User: The target is a KTSC domain-containing protein from Acinetobacter.

Target sequence: MEKIMSLIDEMIENPNNIIMVGYLDESEDHPSRLDVGFDNGFEYQIEGVPRELYEKLEKSRQRSTFFTTEIYYQYKDKIKIIKPE

Starting binder: HKSAKYRASWVLPEKGLSDKEIAEKIKSIAEGASKVIEDFGFTSITAEELEAMLRRVYKAKFRSYSKTKGGVNVRVELDKDNFTLDLELDLN

In silico complex, binder last:
Amino acid sequence: MEKIMSLIDEMIENPNNIIMVGYLDESEDHPSRLDVGFDNGFEYQIEGVPRELYEKLEKSRQRSTFFTTEIYYQYKDKIKIIKPE
Amino acid sequence: HKSAKYRASWVLPEKGLSDKEIAEKIKSIAEGASKVIEDFGFTSITAEELEAMLRRVYKAKFRSYSKTKGGVNVRVELDKDNFTLDLELDLN
Repeated sequence: MEKIMSLIDEMIENPNNIIMVGYLDESEDHPSRLDVGFDNGFEYQIEGVPRELYEKLEKSRQRSTFFTTEIYYQYKDKIKIIKPE
Repeated sequence: HKSAKYRASWVLPEKGLSDKEIAEKIKSIAEGASKVIEDFGFTSITAEELEAMLRRVYKAKFRSYSKTKGGVNVRVELDKDNFTLDLELDLN
């Protein structure tokens, strides 16, 4: 647990470490999901993020900064962390 | 009329990446997108096919390329800063 939290802090403090953003649209059968891939292989999956936030993130010149300031702290309790294998 | 829609993009740095680094990112996008396809129960388009589409767009510098097979629609786009992959899965 503490090791994972340390890795998260490092990912947040690195302004250029997001290399992939993905978005699954909400439907009747499933919630929306934002996927954020980092350069160390870890991925965040966050249900319930509005499409408007995904679109702003996707278009941002500084994706890591936008994610940290506009999404991470607001959705922190909903983040599912996917470890690289 | 129901569908599942997924969009993923990969950032291309301004300095560029080596051919090996680009290939690794293309493979990563293809594997990620194929997992979404499989999670919704489709088998019609594989990770290897997605990789081939991404390589074709990257090498030929196409703006976009799309394919529809077995209820899976895939669109790949290249601009100067991003690869983007769009999936639409027919759930009818």

Expert: All structures and binding outcomes here are computed predictions, not measurements.

User: Does predicted binding survive the binder swaps A4M, Y6H and R7K intact?

Expert: No, it is predicted to weaken sharply, with no reliable pose. All three lie in the binder's first strand. A4 only grazes target H30, but Y6 rests on target G22, Y23, L24 and D35 and hydrogen-bonds to D35, while R7 meets target Y23, Y54 and E58. Histidine may cover that surface poorly, though the swaps are not separated here.

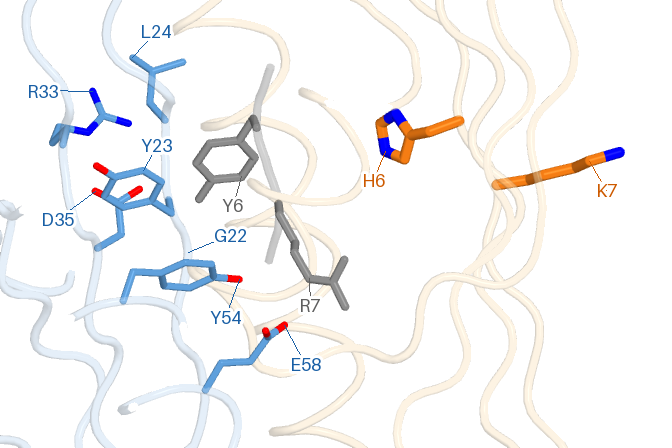
Y6H and R7K on the earlier pose near target L24, D35 and E58, with old side chains gray, new ones orange and target residues blue. Each close-up shows one of several predicted models, with close polar atoms joined by dashes; a bond that most other predictions lack is treated as absent in the text.

User: Is the S9P mutant expected to bind less well than the baseline, still the starting design?

Expert: Yes, far less well in the prediction. Binder S9 forms a backbone hydrogen bond with target V21. Proline lacks an amide hydrogen and restricts the backbone, so it probably disrupts this strand pairing, and no convincing complex emerges.

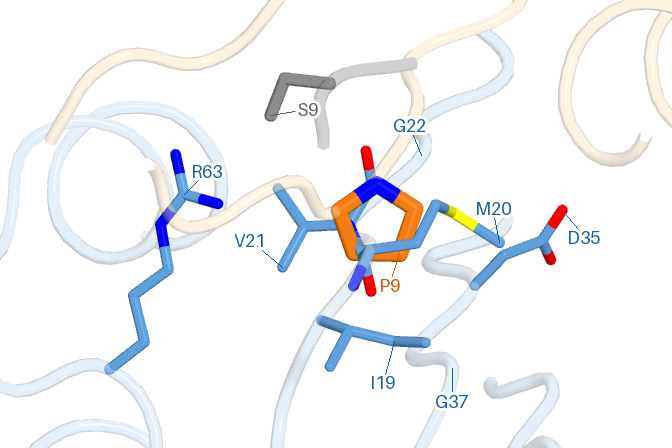
S9P overlaid on the earlier pose, near target M20, V21 and R63.

User: What is the net effect of S9R, V36A and N82S?

Expert: A large predicted loss in binding, with no dependable pose. In the baseline, S9 pairs with target V21, V36 in the first helix brushes target R33, and loop residue N82 hydrogen-bonds to target R63. An arginine near R63 could be repelled, and serine may be too short to reach it.

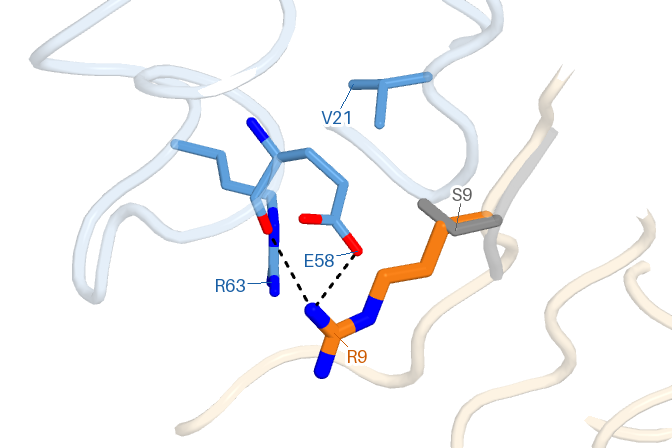
S9R with target V21, E58 and R63.

User: Is combining Y6F, A8P and F40N deleterious to modelled binding?

Expert: Yes, it is predicted to be severely deleterious, leaving the binder's placement uncertain. Y6F removes the hydroxyl that bonds to target D35, A8P puts proline in the pairing strand, and F40N replaces a helix residue's ring, which lies against target L24 and H30, with a small polar group. Any could contribute.

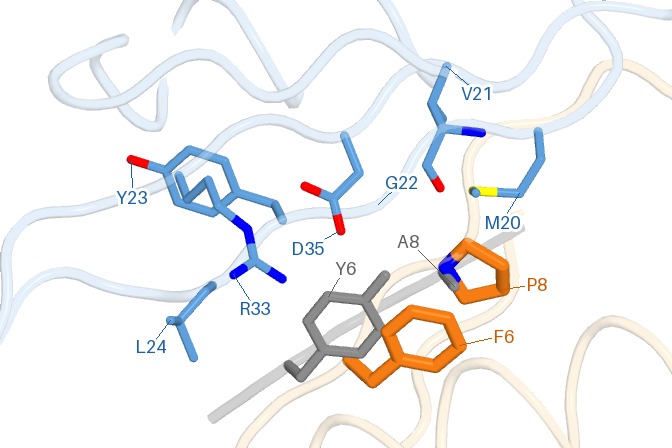
Y6F and A8P on the earlier pose, near target V21, G22 and D35.

User: Does predicted binding survive A8P alone?

Expert: No, the prediction is much weaker, without a credible pose. Binder A8 only lightly touches target M20, V21 and G22, but both its neighbors make backbone bonds to the target. Proline probably distorts that stretch, and could by itself account for the previous loss.

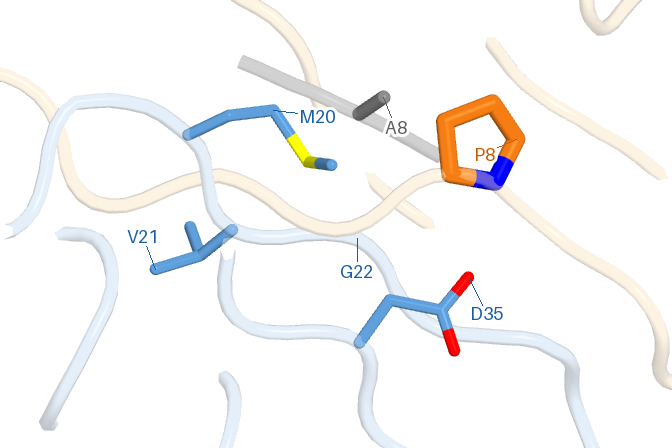
A8P on the earlier pose, beside target M20, V21 and G22.

User: Is the K2Q, K5V, N82Q mutant predicted to bind less well than the baseline?

Expert: No, it is predicted to bind about as well, and the baseline stays. Binder K2 trades salt bridges to target E28 and D29 for a glutamine hydrogen bond to E28. V5 keeps the backbone bond and packing with target D25, and Q82 still bonds to target R63. Those salt bridges appear dispensable.

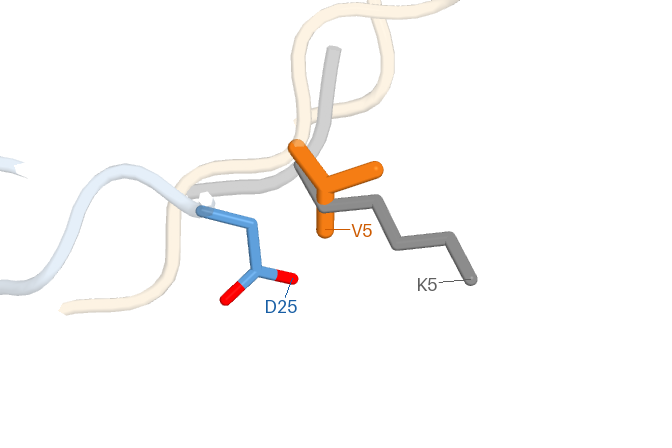
K5V beside target D25.

User: What is the net effect of R7K by itself?

Expert: A net gain in predicted binding, making this the baseline. K7 keeps the backbone bond to target Y23 but gives up arginine's packing on target Y54 and salt bridge to E58. Elsewhere, binder V11 gains contact with target I19, while binder K2 and F40 lose target D29 and H30, respectively. These contacts do not readily explain the gain, but the first mutant's loss now points toward A4M or Y6H.

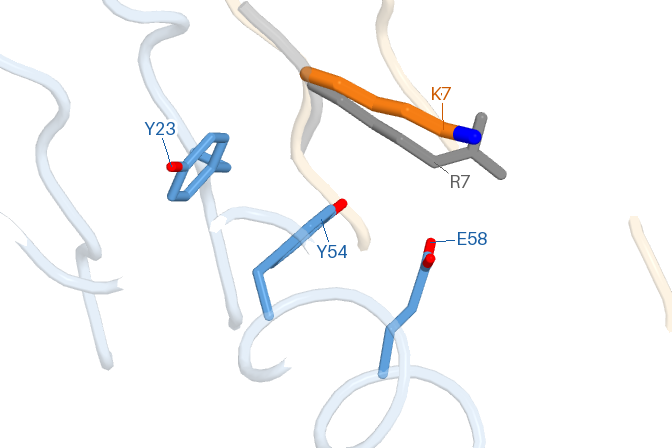
R7K with target Y23, Y54 and E58.

User: Are A8N, S9L and F40E deleterious?

Expert: Yes, predicted binding falls steeply, and no pose is trustworthy. The strand swaps enlarge two small residues beside target V21, while F40E puts a charge where a ring meets target L24. Crowding and lost hydrophobic contact are both plausible.

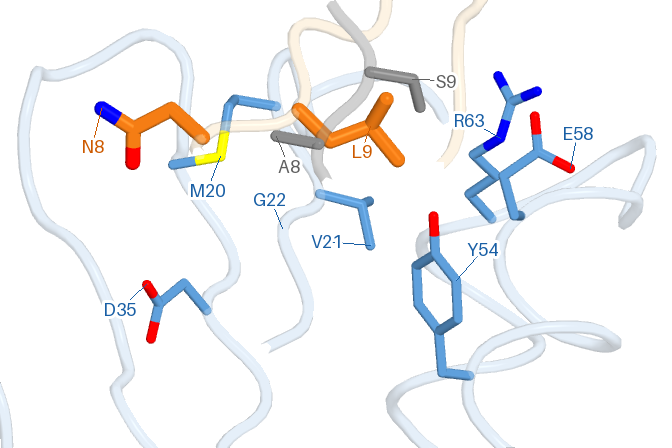
S9L and A8N with target M20, V21, Y54 and R63.

User: Does modelled binding survive F40Y intact?

Expert: No, it is predicted to weaken greatly. Binder F40 sits against target L24, and adding just a hydroxyl leaves no reliable complex. The site may lack room for that group, or a hydrogen-bond partner for it.

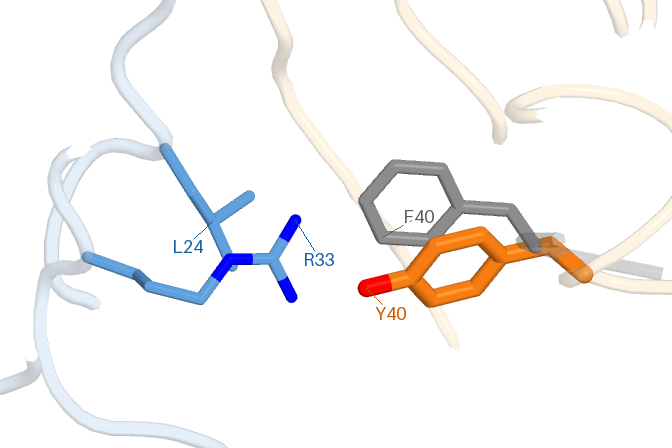
F40Y on the earlier pose, near target L24 and R33.

User: Is the A8F, S9L, F40A mutant expected to bind less well than the baseline?

Expert: Yes, it is expected to bind far less well, and its placement is unresolved. Bulk again enters the binder strand opposite target V21, while alanine removes the ring covering target L24. Either crowding or a cavity could be responsible.

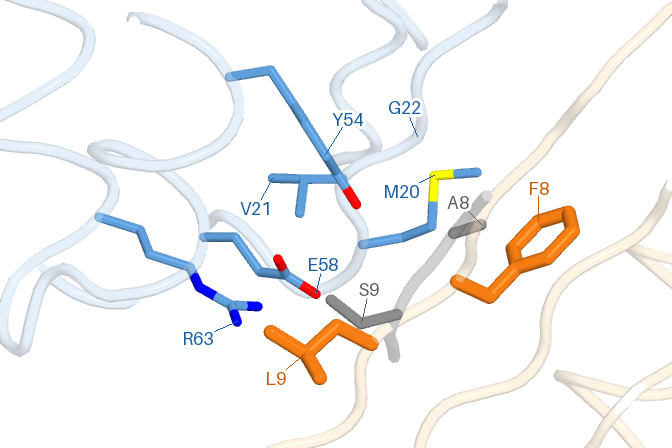
S9L and A8F on the earlier pose, near target M20, V21 and Y54.

User: What is the net effect of K5N, D39E and E77R?

Expert: A predicted gain in binding, and all three join the baseline. In the binder's first helix, D39 has no stable target contact, whereas E39 forms a salt bridge with target R33, plausibly because glutamate reaches farther. N5 keeps the backbone bond to target D25 but loses the packing, and binder position 77 makes no lasting contact either way. Binder K7 also nears the like-charged target R51, and V11 slips off target I19. The new bridge is the likeliest benefit, though it is not isolated.

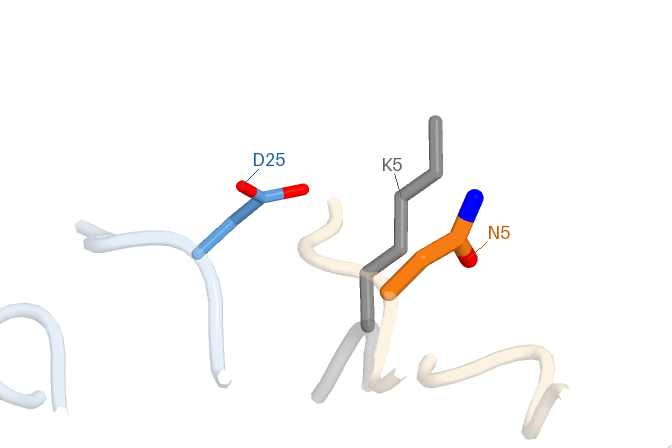
K5N beside target D25.

User: Are S9R, K35R and R55K deleterious?

Expert: Yes, strongly so in the prediction. Binder K35 forms a salt bridge with target E85 that R35 does not keep. R9 retains the backbone bond to target V21, and binder position 55 has no steady contact before or after. The lost bridge or arginine's bulk at position 9 may outweigh new contacts from N5 to target D25 and F40 to target H30.

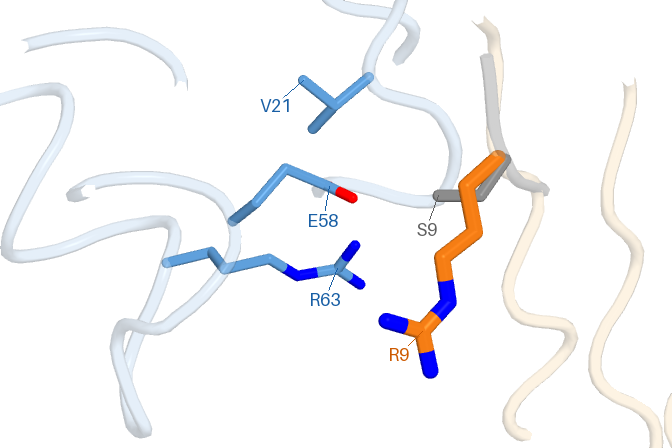
S9R near target V21, E58 and R63.

User: Does predicted binding survive Y6F, V36P and E39R?

Expert: No, it drops drastically in the model, with no believable pose. Y6F again removes the hydroxyl that bonds to target D35. V36P may kink the binder helix near target M20, and E39R turns attraction to target R33 into likely repulsion.

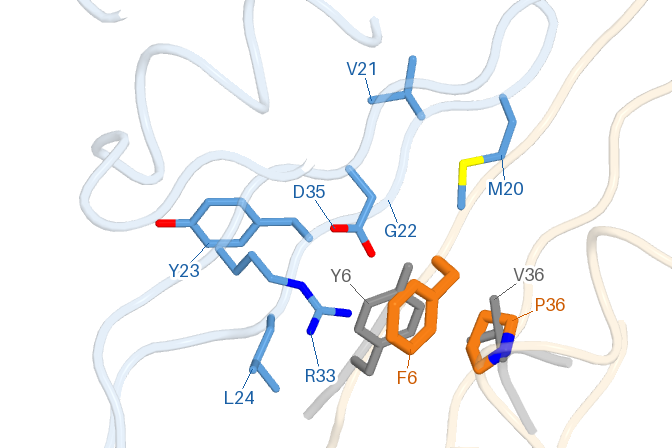
Y6F and V36P on the earlier pose, near target M20, R33 and D35.

User: Is the W10P, K35E, F40K mutant predicted to bind less well than the baseline?

Expert: Yes, far less well, and no clear complex is predicted. Proline removes W10's packing against target M20 and may disturb the strand. K35E reverses the charge facing target E85, and F40K brings a charge to target L24. Their shares of the loss cannot be separated.

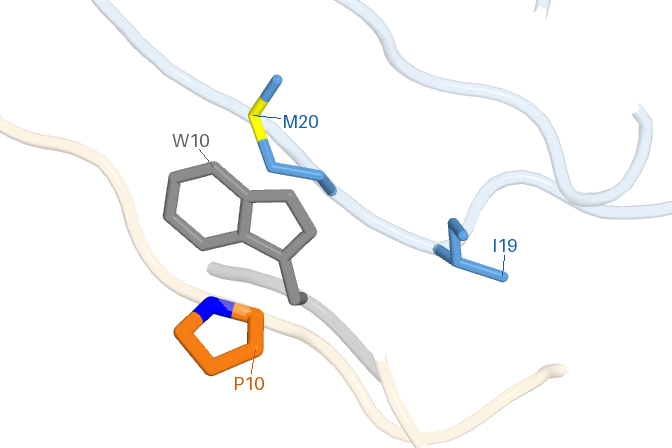
W10P with target I19 and M20.

User: What is the net effect of A4L, K35H and F40L?

Expert: A large net loss in predicted binding. Binder A4 nestles against target D25, whereas L4 only skims target L24. H35 loses the bridge to target E85. L40 still contacts target L24 and V11 regains target I19, so that packing is apparently not enough to compensate.

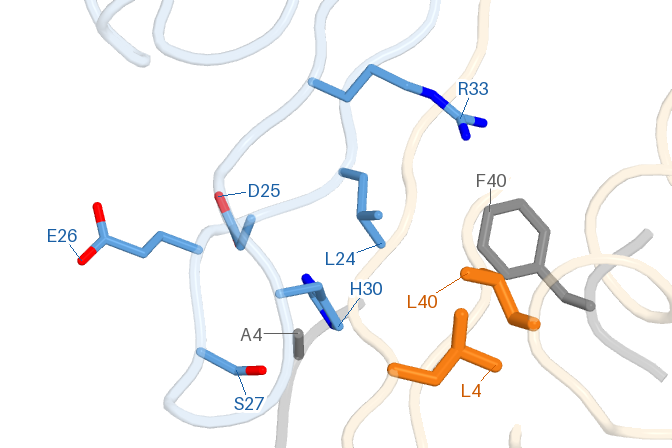
A4L and F40L with target L24, D25 and H30.

User: Are H1Q, E31K and G32K deleterious?

Expert: No, they are predicted to be advantageous, and all enter the baseline. None of the old residues holds a target contact, nor does Q1. From the first helix, K31 now forms a salt bridge with target E85, while K32 lies against target M20 and E43 and bridges to target D35 and E43. Binder V11 and F40 also regain target I19 and H30, respectively. Pairing with these acids probably outweighs K32's closeness to the positive target R33, although neither lysine is tested alone.

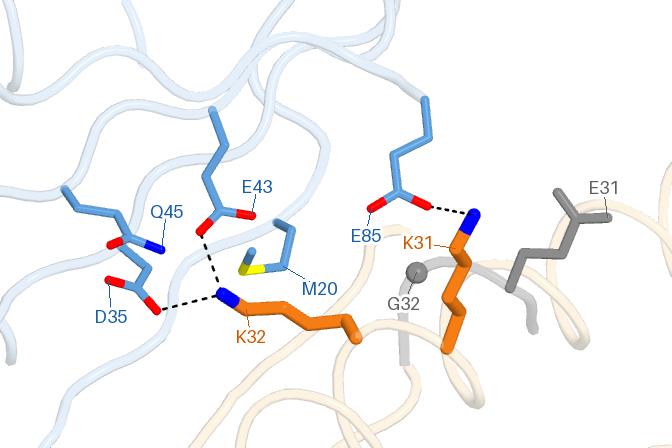
G32K and E31K with target M20, D35, E43 and E85.

User: Does modelled binding survive Y6V, S9F and V11I intact?

Expert: No, it is predicted to weaken severely, without a dependable pose. Valine cannot reproduce Y6's broad packing or its bond to target D35. S9F adds bulk beside target V21, and V11I enlarges a residue that both touches target I19 and pairs with its backbone. Losing the tyrosine is one likely cause.

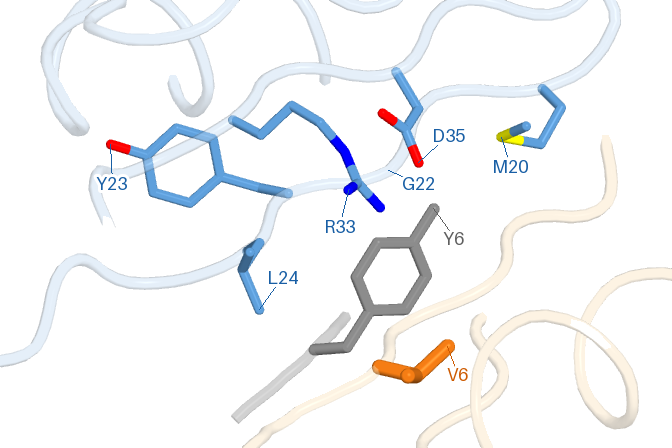
Y6V on the earlier pose, near target G22, Y23, L24 and D35.

User: Is the Y6I, E39W, F40H mutant expected to bind less well than the baseline?

Expert: Yes, it is expected to bind far less well, in a different pose. None of the new residues keeps a stable target contact. Y6's hold on target G22 through L24 and D35, E39's bridge to target R33, and F40's packing on target L24 and H30 vanish together, which may explain the shift.

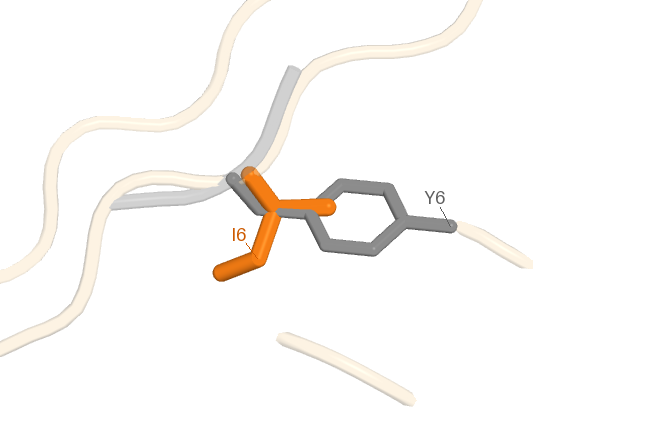
Y6I with the old binder laid onto the new pose, and no target residue close enough to draw.

User: Which design is best overall?

Expert: The one carrying H1Q, K5N, R7K, E31K, G32K, D39E and E77R. It is predicted to bind far better than the start, with a confidently modelled interface.

Final binder: QKSANYKASWVLPEKGLSDKEIAEKIKSIAKKASKVIEEFGFTSITAEELEAMLRRVYKAKFRSYSKTKGGVNVRVRLDKDNFTLDLELDLN

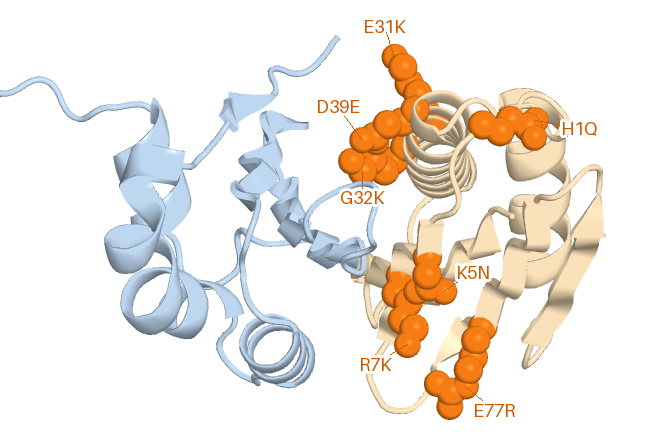
The final complex, with the target pale blue, the binder pale orange and side chains that differ from the start as orange spheres.

User: What does this target want from a binder?

Expert: The predictions favor a strand whose positions 5, 7, 9 and 11 pair with the backbone of target D25, Y23, V21 and I19. Position 5 accepts several side chains, and 7 does better with lysine than arginine. The favored strand keeps tyrosine at 6 for packing and the bond to target D35, small residues at 8 and 9, tryptophan at 10 against target M20, and valine at 11 against target I19.

On the first helix, they favor phenylalanine at 40 against target L24 and H30, plus complementary charges: lysines at 31 and 35 for target E85, lysine at 32 for target D35 and E43, and glutamate at 39 for target R33.

The clearest things to avoid are proline at binder position 8 or 9 and tyrosine at 40, each predicted to be very damaging alone. Replacing Y6 or K35, or enlarging A8 or S9, also looks unfavorable, though that evidence comes only from combined swaps.